The target is a DUF1450 domain-containing protein from Thermoprotei.

Target sequence: MKIKILCSDKYWCYTLSSWVYEVKDLIESEFSDDVEVFEETCSDCEDTQLYINGELVLIGIPSEEGYLLEIIRKYLRSRGTT

Starting antibody Fv, numbered sequentially along each chain: VH: QVQLVQSGAEVKKPGSSVKVSCKASGYNFEVHMMHWVRQAPGQGLEWMGWIYPKDDGTQYNEKFKGRVTITADKSTSTAYMELSSLRSEDTAVYYCARGGRIFSYWGQGTTVTVSS VL: DIQMTQSPSSLSASVGDRVTITCKASQNINKYLAWYQQKPGKAPKSLISSATRLNSGVPSRFSGSGSGTDFTLTISSLQPEDFATYFCQQDYGKAFTFGQGTKVEIK

Predicted complex (target, then binder):
């Protein structure tokens, strides 16, 4: 799967990116899929955003790393059941 | 087993420079921000800046503008903080810390003493 | 820069006491506040993130509350190992700032 981080600001972008990398191995193992992570700059975006396979999953930054993991899990599980 | 190991204590003269190292292990060094924080004797914590090793992006506390340089060597997983034009008030323990928003992992600290 | 002001600067307490430490931000920081514990000669240890979330391995007698500008760390029943200095830290702005610290001493 492809995780894209659309970056409005370097600090928030680097924060979200580091959290994605913290959970990358867990997501790869749990969902049996390779995770490719890449960042793209968006100078006219108000918020940093996270996409999975081109689909918008998150606007802004969650309060902590563990919350990001749950957001990704819920998204991936919902698609696996449909 | 995130581990941050800093270089040893230093004694410096006013007007000189110091460069403190922080060797990281147990995680992917280049995709996590590294912060530097100092603590003067009997004082609180003071954030100095961060680096993102993947692209060498930095931000510094304006208090240290022009005196602090934070760098990273991805090949050795080591971050560096250099403070120039040292003054007696720069006497402190200097910490590296890994974190995006909270500092969950800290180095052991490096004591820098500036005395004439 | 966002100023963080702690109260009190120090306090004396006995084992079993309820201890309350406050932290005020100079502007609205939402819930982007952390609490740290530091013992002499040691690096700080993170206790609470996002104002209220207890970090893994931290005893349940620690709790955090507040949002906006006013935040509180509470120790419900002080233990011998809790005598330390406590710091708040904001991570809302681009420049991180810490409170000046609150020293909790044995009475």
């Amino acid at each position: 799967m492809k995780i894209k981080i659309l970056c409005s600001d370097k600090y928030w972008c680097y924060t979200l990116s580091s959290w994605v990398y913290e959970v990358k191995d867990l997501i790869e193992s749990e969902f049996s899929d390779d995770v490719e992570v890449f960042e793209e700059t968006c100078s006219d975006c108000e918020d940093t955003q996270l996409y999975i396979n081109g689909e918008l999953v998150l606007i802004g930054i969650p309060s902590e790393e563990g919350y990001l993991l749950e957001i990704i899990r819920k998204y991936l599980r919902s698609r696996g059941t449909t | 087993q995130v581990q941050l190991v800093q270089s040893g204590a230093e004694v410096k003269k006013p007007g000189s420079s110091v460069k403190v190292s922080c060797k990281a292990s147990g995680y992917n060094f280049e995709v996590h921000m590294m912060h530097w924080v100092r603590q003067a004797p009997g004082q609180g914590l003071e954030w100095m800046g961060w680096i993102y090793p993947k692209d060498d992006g930095t931000q510094y506390n304006e208090k240290f503008k022009g005196r602090v340089t934070i760098t990273a060597d991805k090949s050795t997983s080591t971050a560096y903080m250099e403070l120039s034009s040292l003054r007696s008030e720069d006497t402190a323990v200097y910490y590296c810390a890994r974190g995006g928003r909270i500092f969950s992992y800290w180095g052991q600290g490096t004591t820098v003493t500036v005395s004439s | 820069d966002i100023q963080m002001t702690q109260s009190p600067s120090s306090l004396s307490a006995s084992v079993g006491d309820r201890v309350t430490i406050t932290c005020k931000a100079s502007q609205n920081i939402n819930k982007y506040l952390a609490w740290y514990q530091q013992k002499p000669g040691k690096a700080p240890k993170s206790l609470i993130s996002s104002a209220t979330r207890l970090n893994s391995g931290v005893p349940s007698r620690f709790s955090g509350s507040g949002s906006g500008t006013d935040f509180t760390l509470t120790i419900s029943s002080l233990q011998p190992e809790d005598f330390a200095t406590y710091f708040c830290q904001q991570d809302y702005g681009k420049a991180f700032t810490f409170g000046q610290g609150t020293k909790v001493e044995i009475k």

Every structure and outcome described here was computed, and none was measured.

Round 1 made VH R101→G and I102→A in CDR-H3. R101 had packed against target W12, T15, W19 and S63, while I102 had no lasting contact. The variant was superior by the score and became the working design. G101 only grazed the target, and the backbone hydrogen bond from VH G100 moved from target Y11 to W19. Smaller side chains may have let the loop settle against this helix.

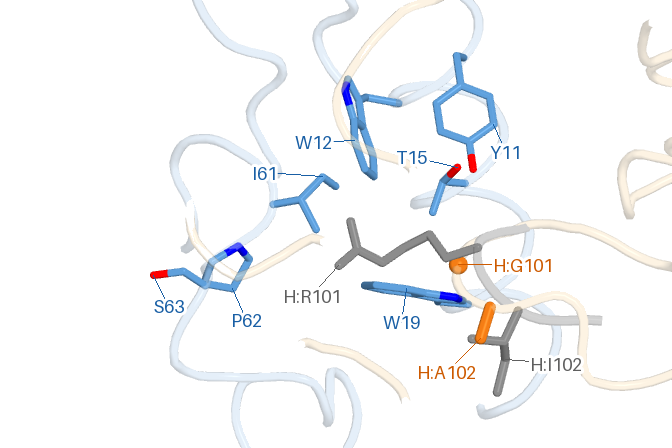
VH R101→G and I102→A near target W12, T15, W19 and S63, with old side chains gray, new ones orange and target residues blue. Each close-up shows one of several predicted models, with close polar atoms joined by dashes; the text counts only contacts that most of the models share.

Round 2 stayed in CDR-H3 with VH R98→W and G100→Y. R98 had formed a salt bridge with target E22, and G100 had its backbone bond to W19. The score was about level, so the working design stood. Y100 packed on target T15, S18 and W19 and hydrogen-bonded to S18, but W98 found no steady partner. The new packing perhaps offset the lost charge pair.

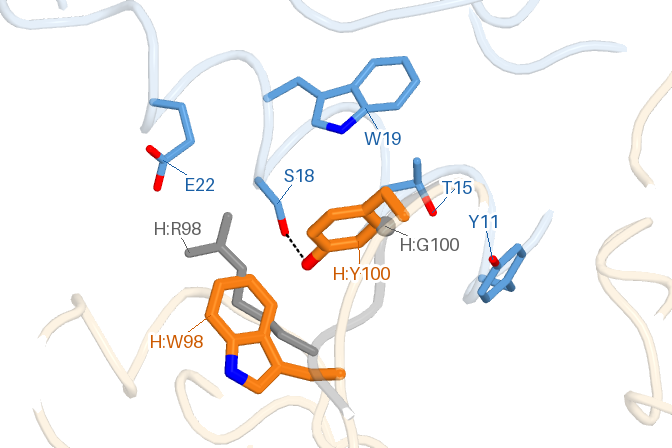
VH G100→Y and R98→W near target T15, S18, W19 and E22.

In round 3, CDR-L1 received VL K31→S and Y32→W. K31 had no regular contact, whereas Y32 lay against target W12 and I61 and hydrogen-bonded to the I61 backbone. The score hardly moved, and neither mutation was kept. W32 reached target W19 as well but lacked the hydrogen bond, apparently an even trade.

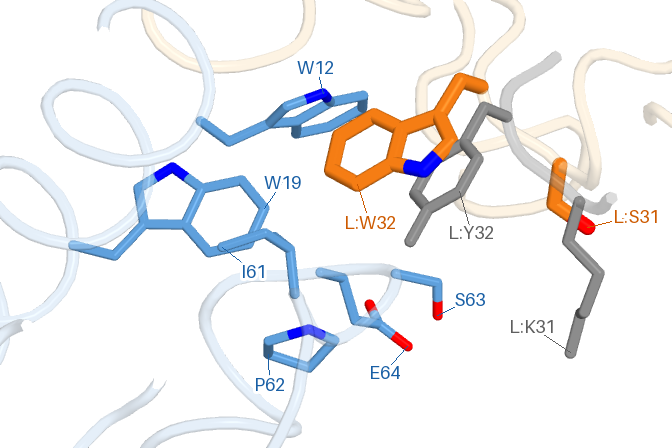
VL Y32→W and K31→S near target W12, W19 and I61.

Round 4 paired VH V31→P in CDR-H1 with VH Y52→E in CDR-H2. V31 had rested on target Y21, and Y52 on Y14. By the score the pair was far inferior, and it was dropped. The complex could not be modelled reliably. One plausible cause is that glutamate removed aromatic packing and brought negative charge near target E39.

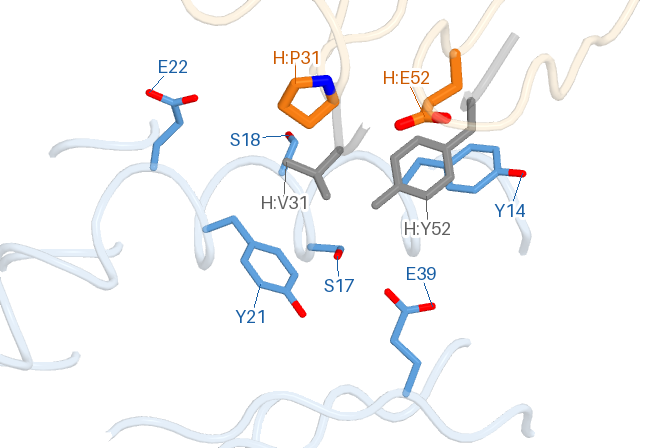
VH V31→P and Y52→E near target Y14, Y21 and E39.

Round 5 combined VH G101→R with VL F96→Y in CDR-L3. G101 had brushed target Y11 and T15, and F96 had packed on Y11. This variant was set aside as far inferior by the score, and its placement on the target was uncertain. Arginine had been accommodated in the starting design, so the added hydroxyl on VL Y96 may have contributed by crowding target Y11.

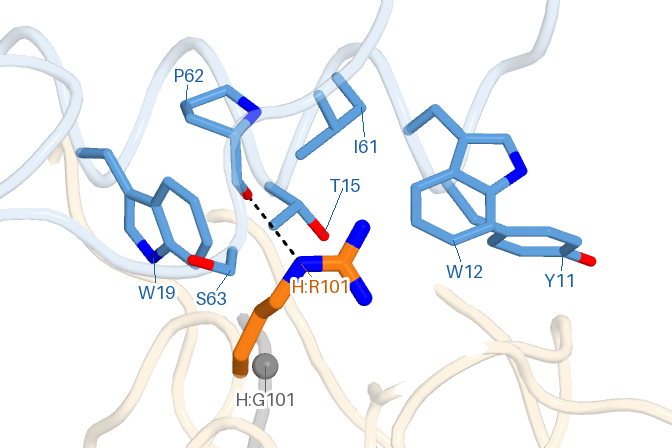
VH G101→R near target W12, T15, W19 and S63.

Round 6 introduced VL Y32→F and, in CDR-L3, VL K94→G. Y32 still contacted target W12 and I61, while K94 by then had no steady partner. Superior by the score, this became the working design. F32 packed on target I61 and S63, G94 made no stable contact, and VL S50 gained a hydrogen bond to S63. The ring seemed to matter more than its hydroxyl, though either mutation could have supplied the gain.

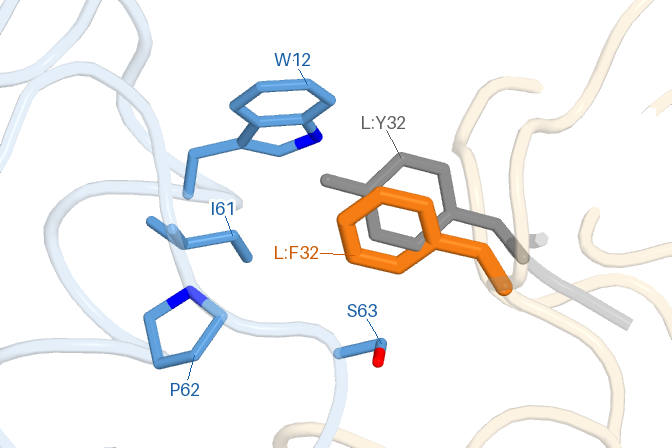
VL Y32→F near target W12, I61, P62 and S63.

Round 7 replaced two glycines, with VH G57→P in CDR-H2 and VH G101→S. G57 had skimmed target Y14, and G101 had skimmed Y11, T15 and W19. The result was far inferior by the score and was discarded. No dependable arrangement emerged. Glycine allows backbone angles that other residues, especially proline, resist, so either loop may have been distorted.

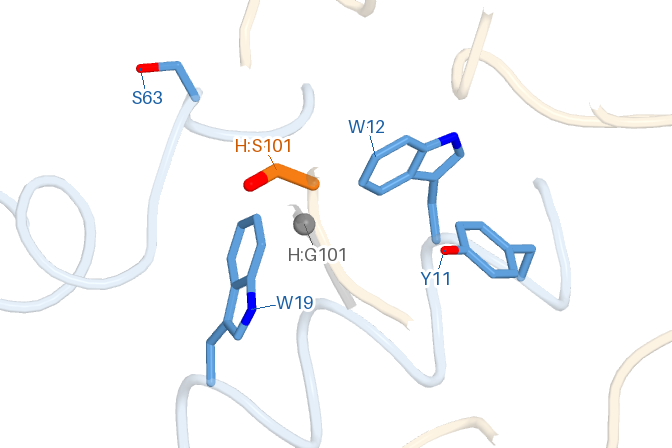
VH G101→S near target Y11, W12, W19 and S63.

In round 8 the mutations were VH M33→K in CDR-H1 and VL Y92→V in CDR-L3. M33 had nestled against target Y11, Y14 and T15, and Y92 had leaned on W12. The score was far inferior, leaving the working design in place, and the docking was unreliable. Putting a charge among aromatic rings while shrinking the partner of target W12 probably disrupted the central packing.

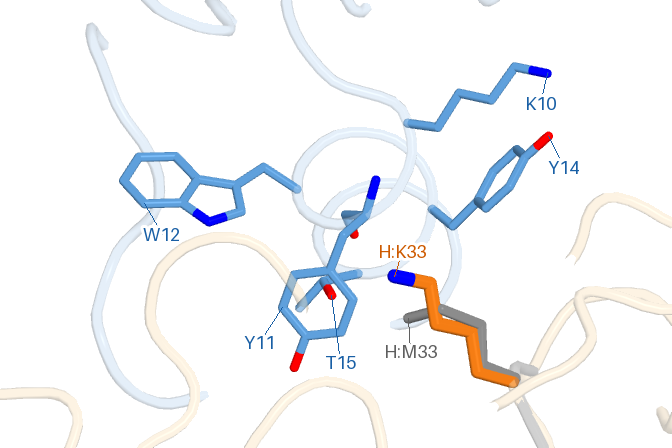
VH M33→K, laid onto the earlier design's pose, near target Y11, Y14 and T15.

Round 9 altered CDR-L3 with VL G93→S and F96→H. G93 had no consistent contact, and F96 lay against target Y11. The pair proved superior by the score and was carried forward. H96 kept that packing and S93 lightly touched Y11, although VH K54 lost its salt bridge to target E39. A compact, polar ring may suit the hydroxyl-bearing tyrosine, but its effect was not isolated.

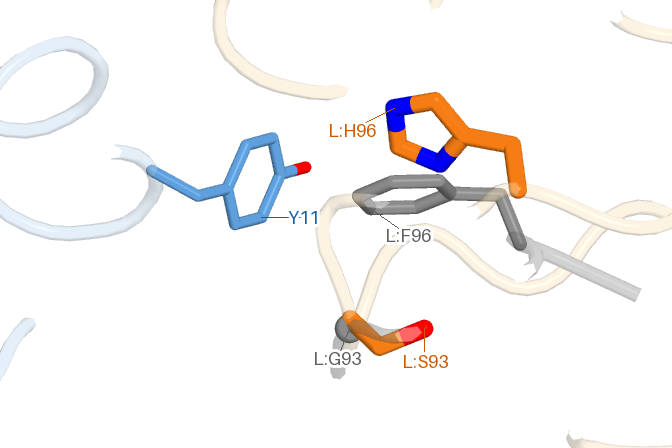
VL F96→H and G93→S beside target Y11.

Round 10 tried VH M34→L in CDR-H1 with VL D91→H in CDR-L3. M34 had no regular target contact, and D91 made a backbone hydrogen bond to target Y11. The variant was inferior by the score and was not kept. H91 preserved that bond, but VL S50 lost its bond to target S63. Residue 34 of VH usually faces inward, so leucine may have shifted the loop's support.

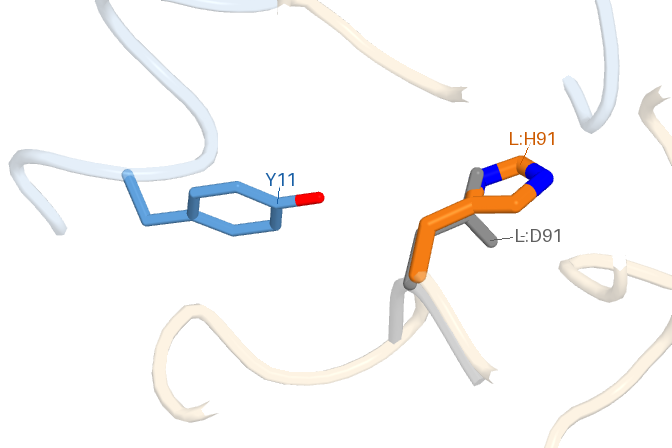
VL D91→H beside target Y11.

Round 11 joined VL D91→H to VH F103→K in CDR-H3. D91 had its bond to target Y11, while F103 had no steady target contact. The score judged this far inferior, and the working design remained. H91 still bonded to Y11 and K103 grazed target E22, but contacts with target W12, W19 and S63 were lost. Phenylalanine here commonly packs between VH and VL, and a charge may have unsettled that junction.

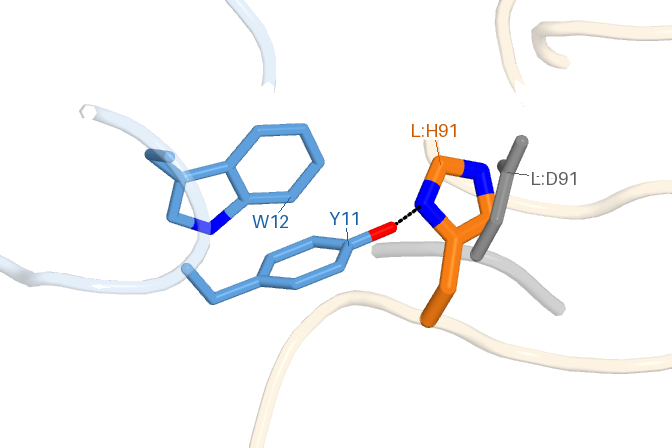
VL D91→H near target Y11 and W12.

Round 12 made VH M33→Y and M34→L. M33 had packed on target Y11, Y14 and T15, with M34 making no lasting contact. Far inferior by the score, the pair was abandoned. The antibody shifted on the target, Y33 packed only on Y11, and despite new contacts elsewhere, VH V31 left target Y21 and VH W50 left Y14. A rigid ring may fit poorly where flexible methionine sat.

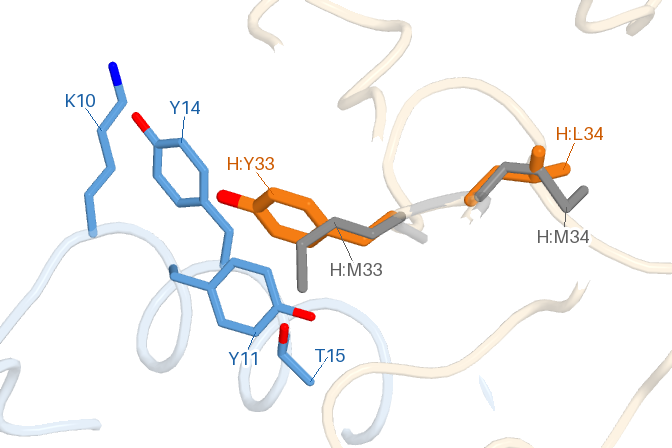
VH M33→Y and M34→L near target Y11, Y14 and T15, with the old binder laid onto the new pose.

In round 13, VL D91→H accompanied VH D56→G in CDR-H2. D91 bonded to target Y11, and D56 had no steady partner. The score was essentially unchanged, as was the working design. H91 kept the backbone bond, G56 made no stable contact, and VL S50 again lost its bond to target S63. This suggested that histidine was tolerated, and that its companions had caused the setbacks in rounds 10 and 11.

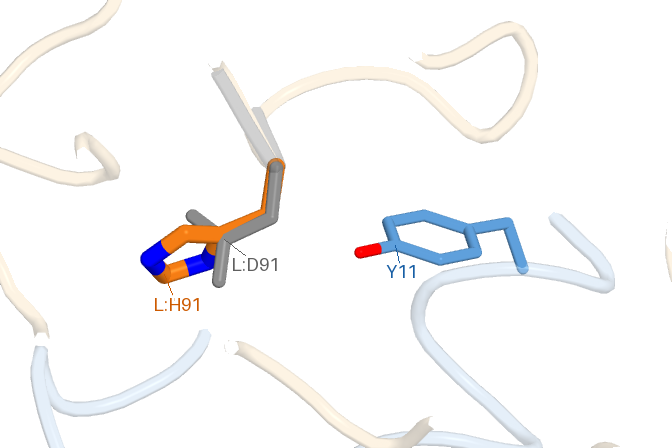
VL D91→H next to target Y11.

Round 14 brought together VH V31→P, VH G99→I in CDR-H3 and VL D91→H. V31 had packed on target Y21, G99 had no regular contact, and D91 bonded to Y11. This trio was superior by the score and became the working design. P31 and H91 preserved those contacts, and I99 added none. VH H32 switched its hydrogen bond from target E22 to S18, and VH K54 regained E39, although VH D55 also approached that like charge and backbone bonds to target W12 and W19 disappeared. Stiffer loops may have helped, but the contacts did not single out a cause. Proline's tolerance here pointed to VH Y52→E as the problem in round 4.

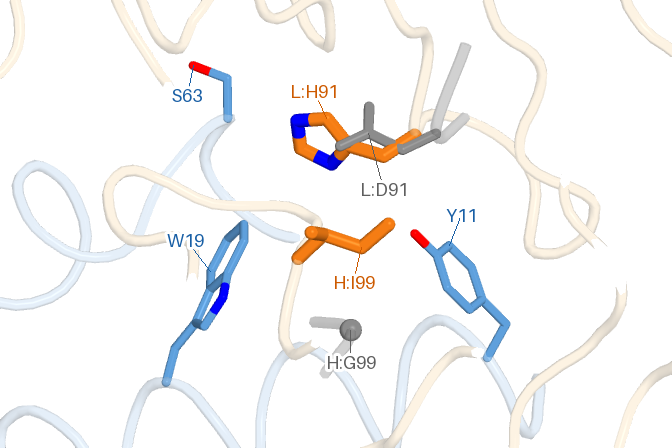
VL D91→H and VH G99→I near target Y11, W19 and S63.

Round 15 tested VH M33→Y with VL K31→N. M33 sat against target Y11, Y14 and T15, and K31 just reached S63. By the score this was far inferior, so it was not adopted. Y33 kept all that packing and hydrogen-bonded to T15, and N31 bonded to S63, but VL S50 no longer packed on target S63 or E64. The contacts hardly explained so large a drop, though tyrosine had now featured in two poor variants.

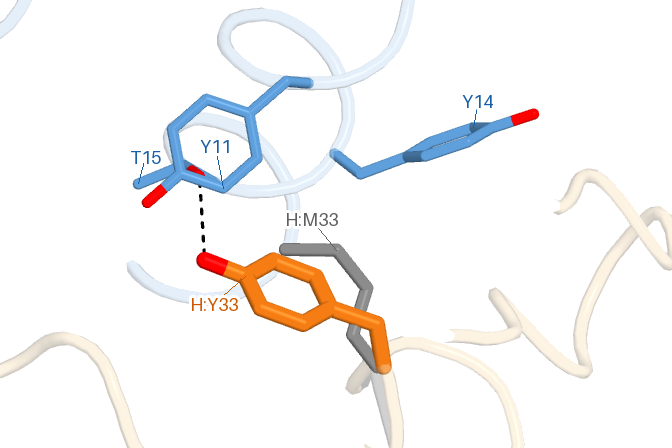
VH M33→Y near target Y11, Y14 and T15.

Round 16 changed CDR-H2 with VH Y52→W and D55→I. Both old residues had packed on target Y14, with Y52 hydrogen-bonding to S17 and E39, and D55 bonding to Y14 while lying near E39. The variant was far inferior by the score and was rejected. Its position could not be modelled with confidence. Losing those polar bonds and adding bulk probably outweighed any relief of charge repulsion.

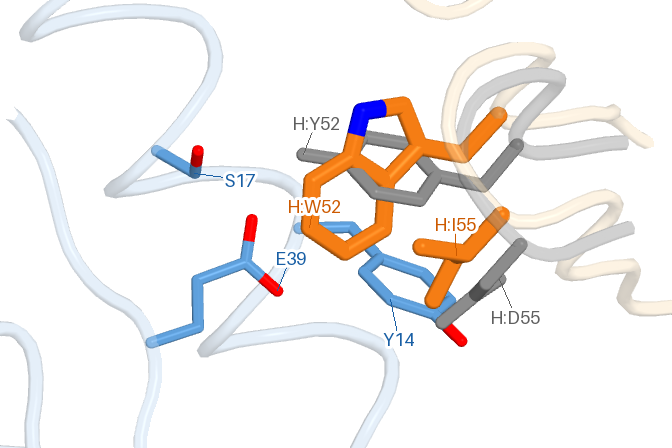
VH Y52→W and D55→I, laid onto the earlier design's pose, near target Y14, S17 and E39.

The best design was that of round 14, far superior to the start by the score and with a confidently predicted interface. It carried VH V31→P, G99→I, R101→G and I102→A, plus VL Y32→F, D91→H, G93→S, K94→G and F96→H.

Its sequence: VH: QVQLVQSGAEVKKPGSSVKVSCKASGYNFEPHMMHWVRQAPGQGLEWMGWIYPKDDGTQYNEKFKGRVTITADKSTSTAYMELSSLRSEDTAVYYCARIGGAFSYWGQGTTVTVSS VL: DIQMTQSPSSLSASVGDRVTITCKASQNINKFLAWYQQKPGKAPKSLISSATRLNSGVPSRFSGSGSGTDFTLTISSLQPEDFATYFCQQHYSGAHTFGQGTKVEIK

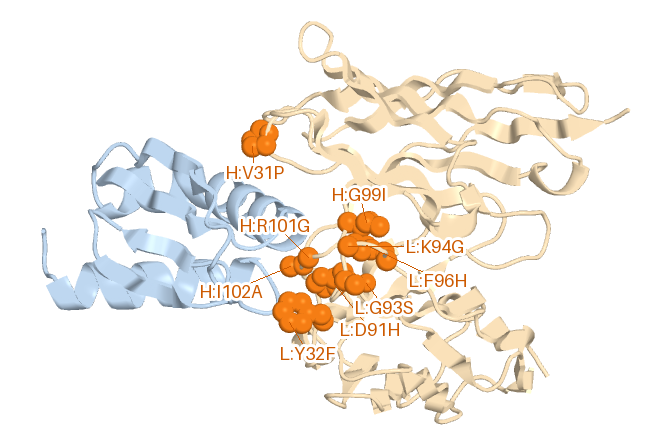
The whole final complex, with the target pale blue, the binder pale orange and side chains that differ from the start as orange spheres.

The predictions favored close packing around the target's aromatic helix. Target Y11 and Y14 were served by flexible VH M33 and aromatic VH W50 and Y52, with polar bonds from VH D55 to Y14 and from VL H91 and H96 to Y11. Target W12 was paired with the rings of VL F32 and Y92, with F32 also covering the target's I61–S63 loop and small, polar VL S50 bonding to S63. Target Y21 accepted a compact nonpolar residue at VH 31. Positive charges at VH K54, VH R98 and VL R53 met target E39, E22 and E64, respectively, and the predictions favored small residues at VH 101 and 102, where A102 ended up against target E64 and E65.

The predictions disfavored variants with lysine or tyrosine at VH 33, leucine at VH 34, glutamate or tryptophan at VH 52, lysine at VH 103, or replacement of VH G101. Every mutation was tested in company, so these preferences remain inferences, and extra contacts alone were no guarantee of stronger predicted binding.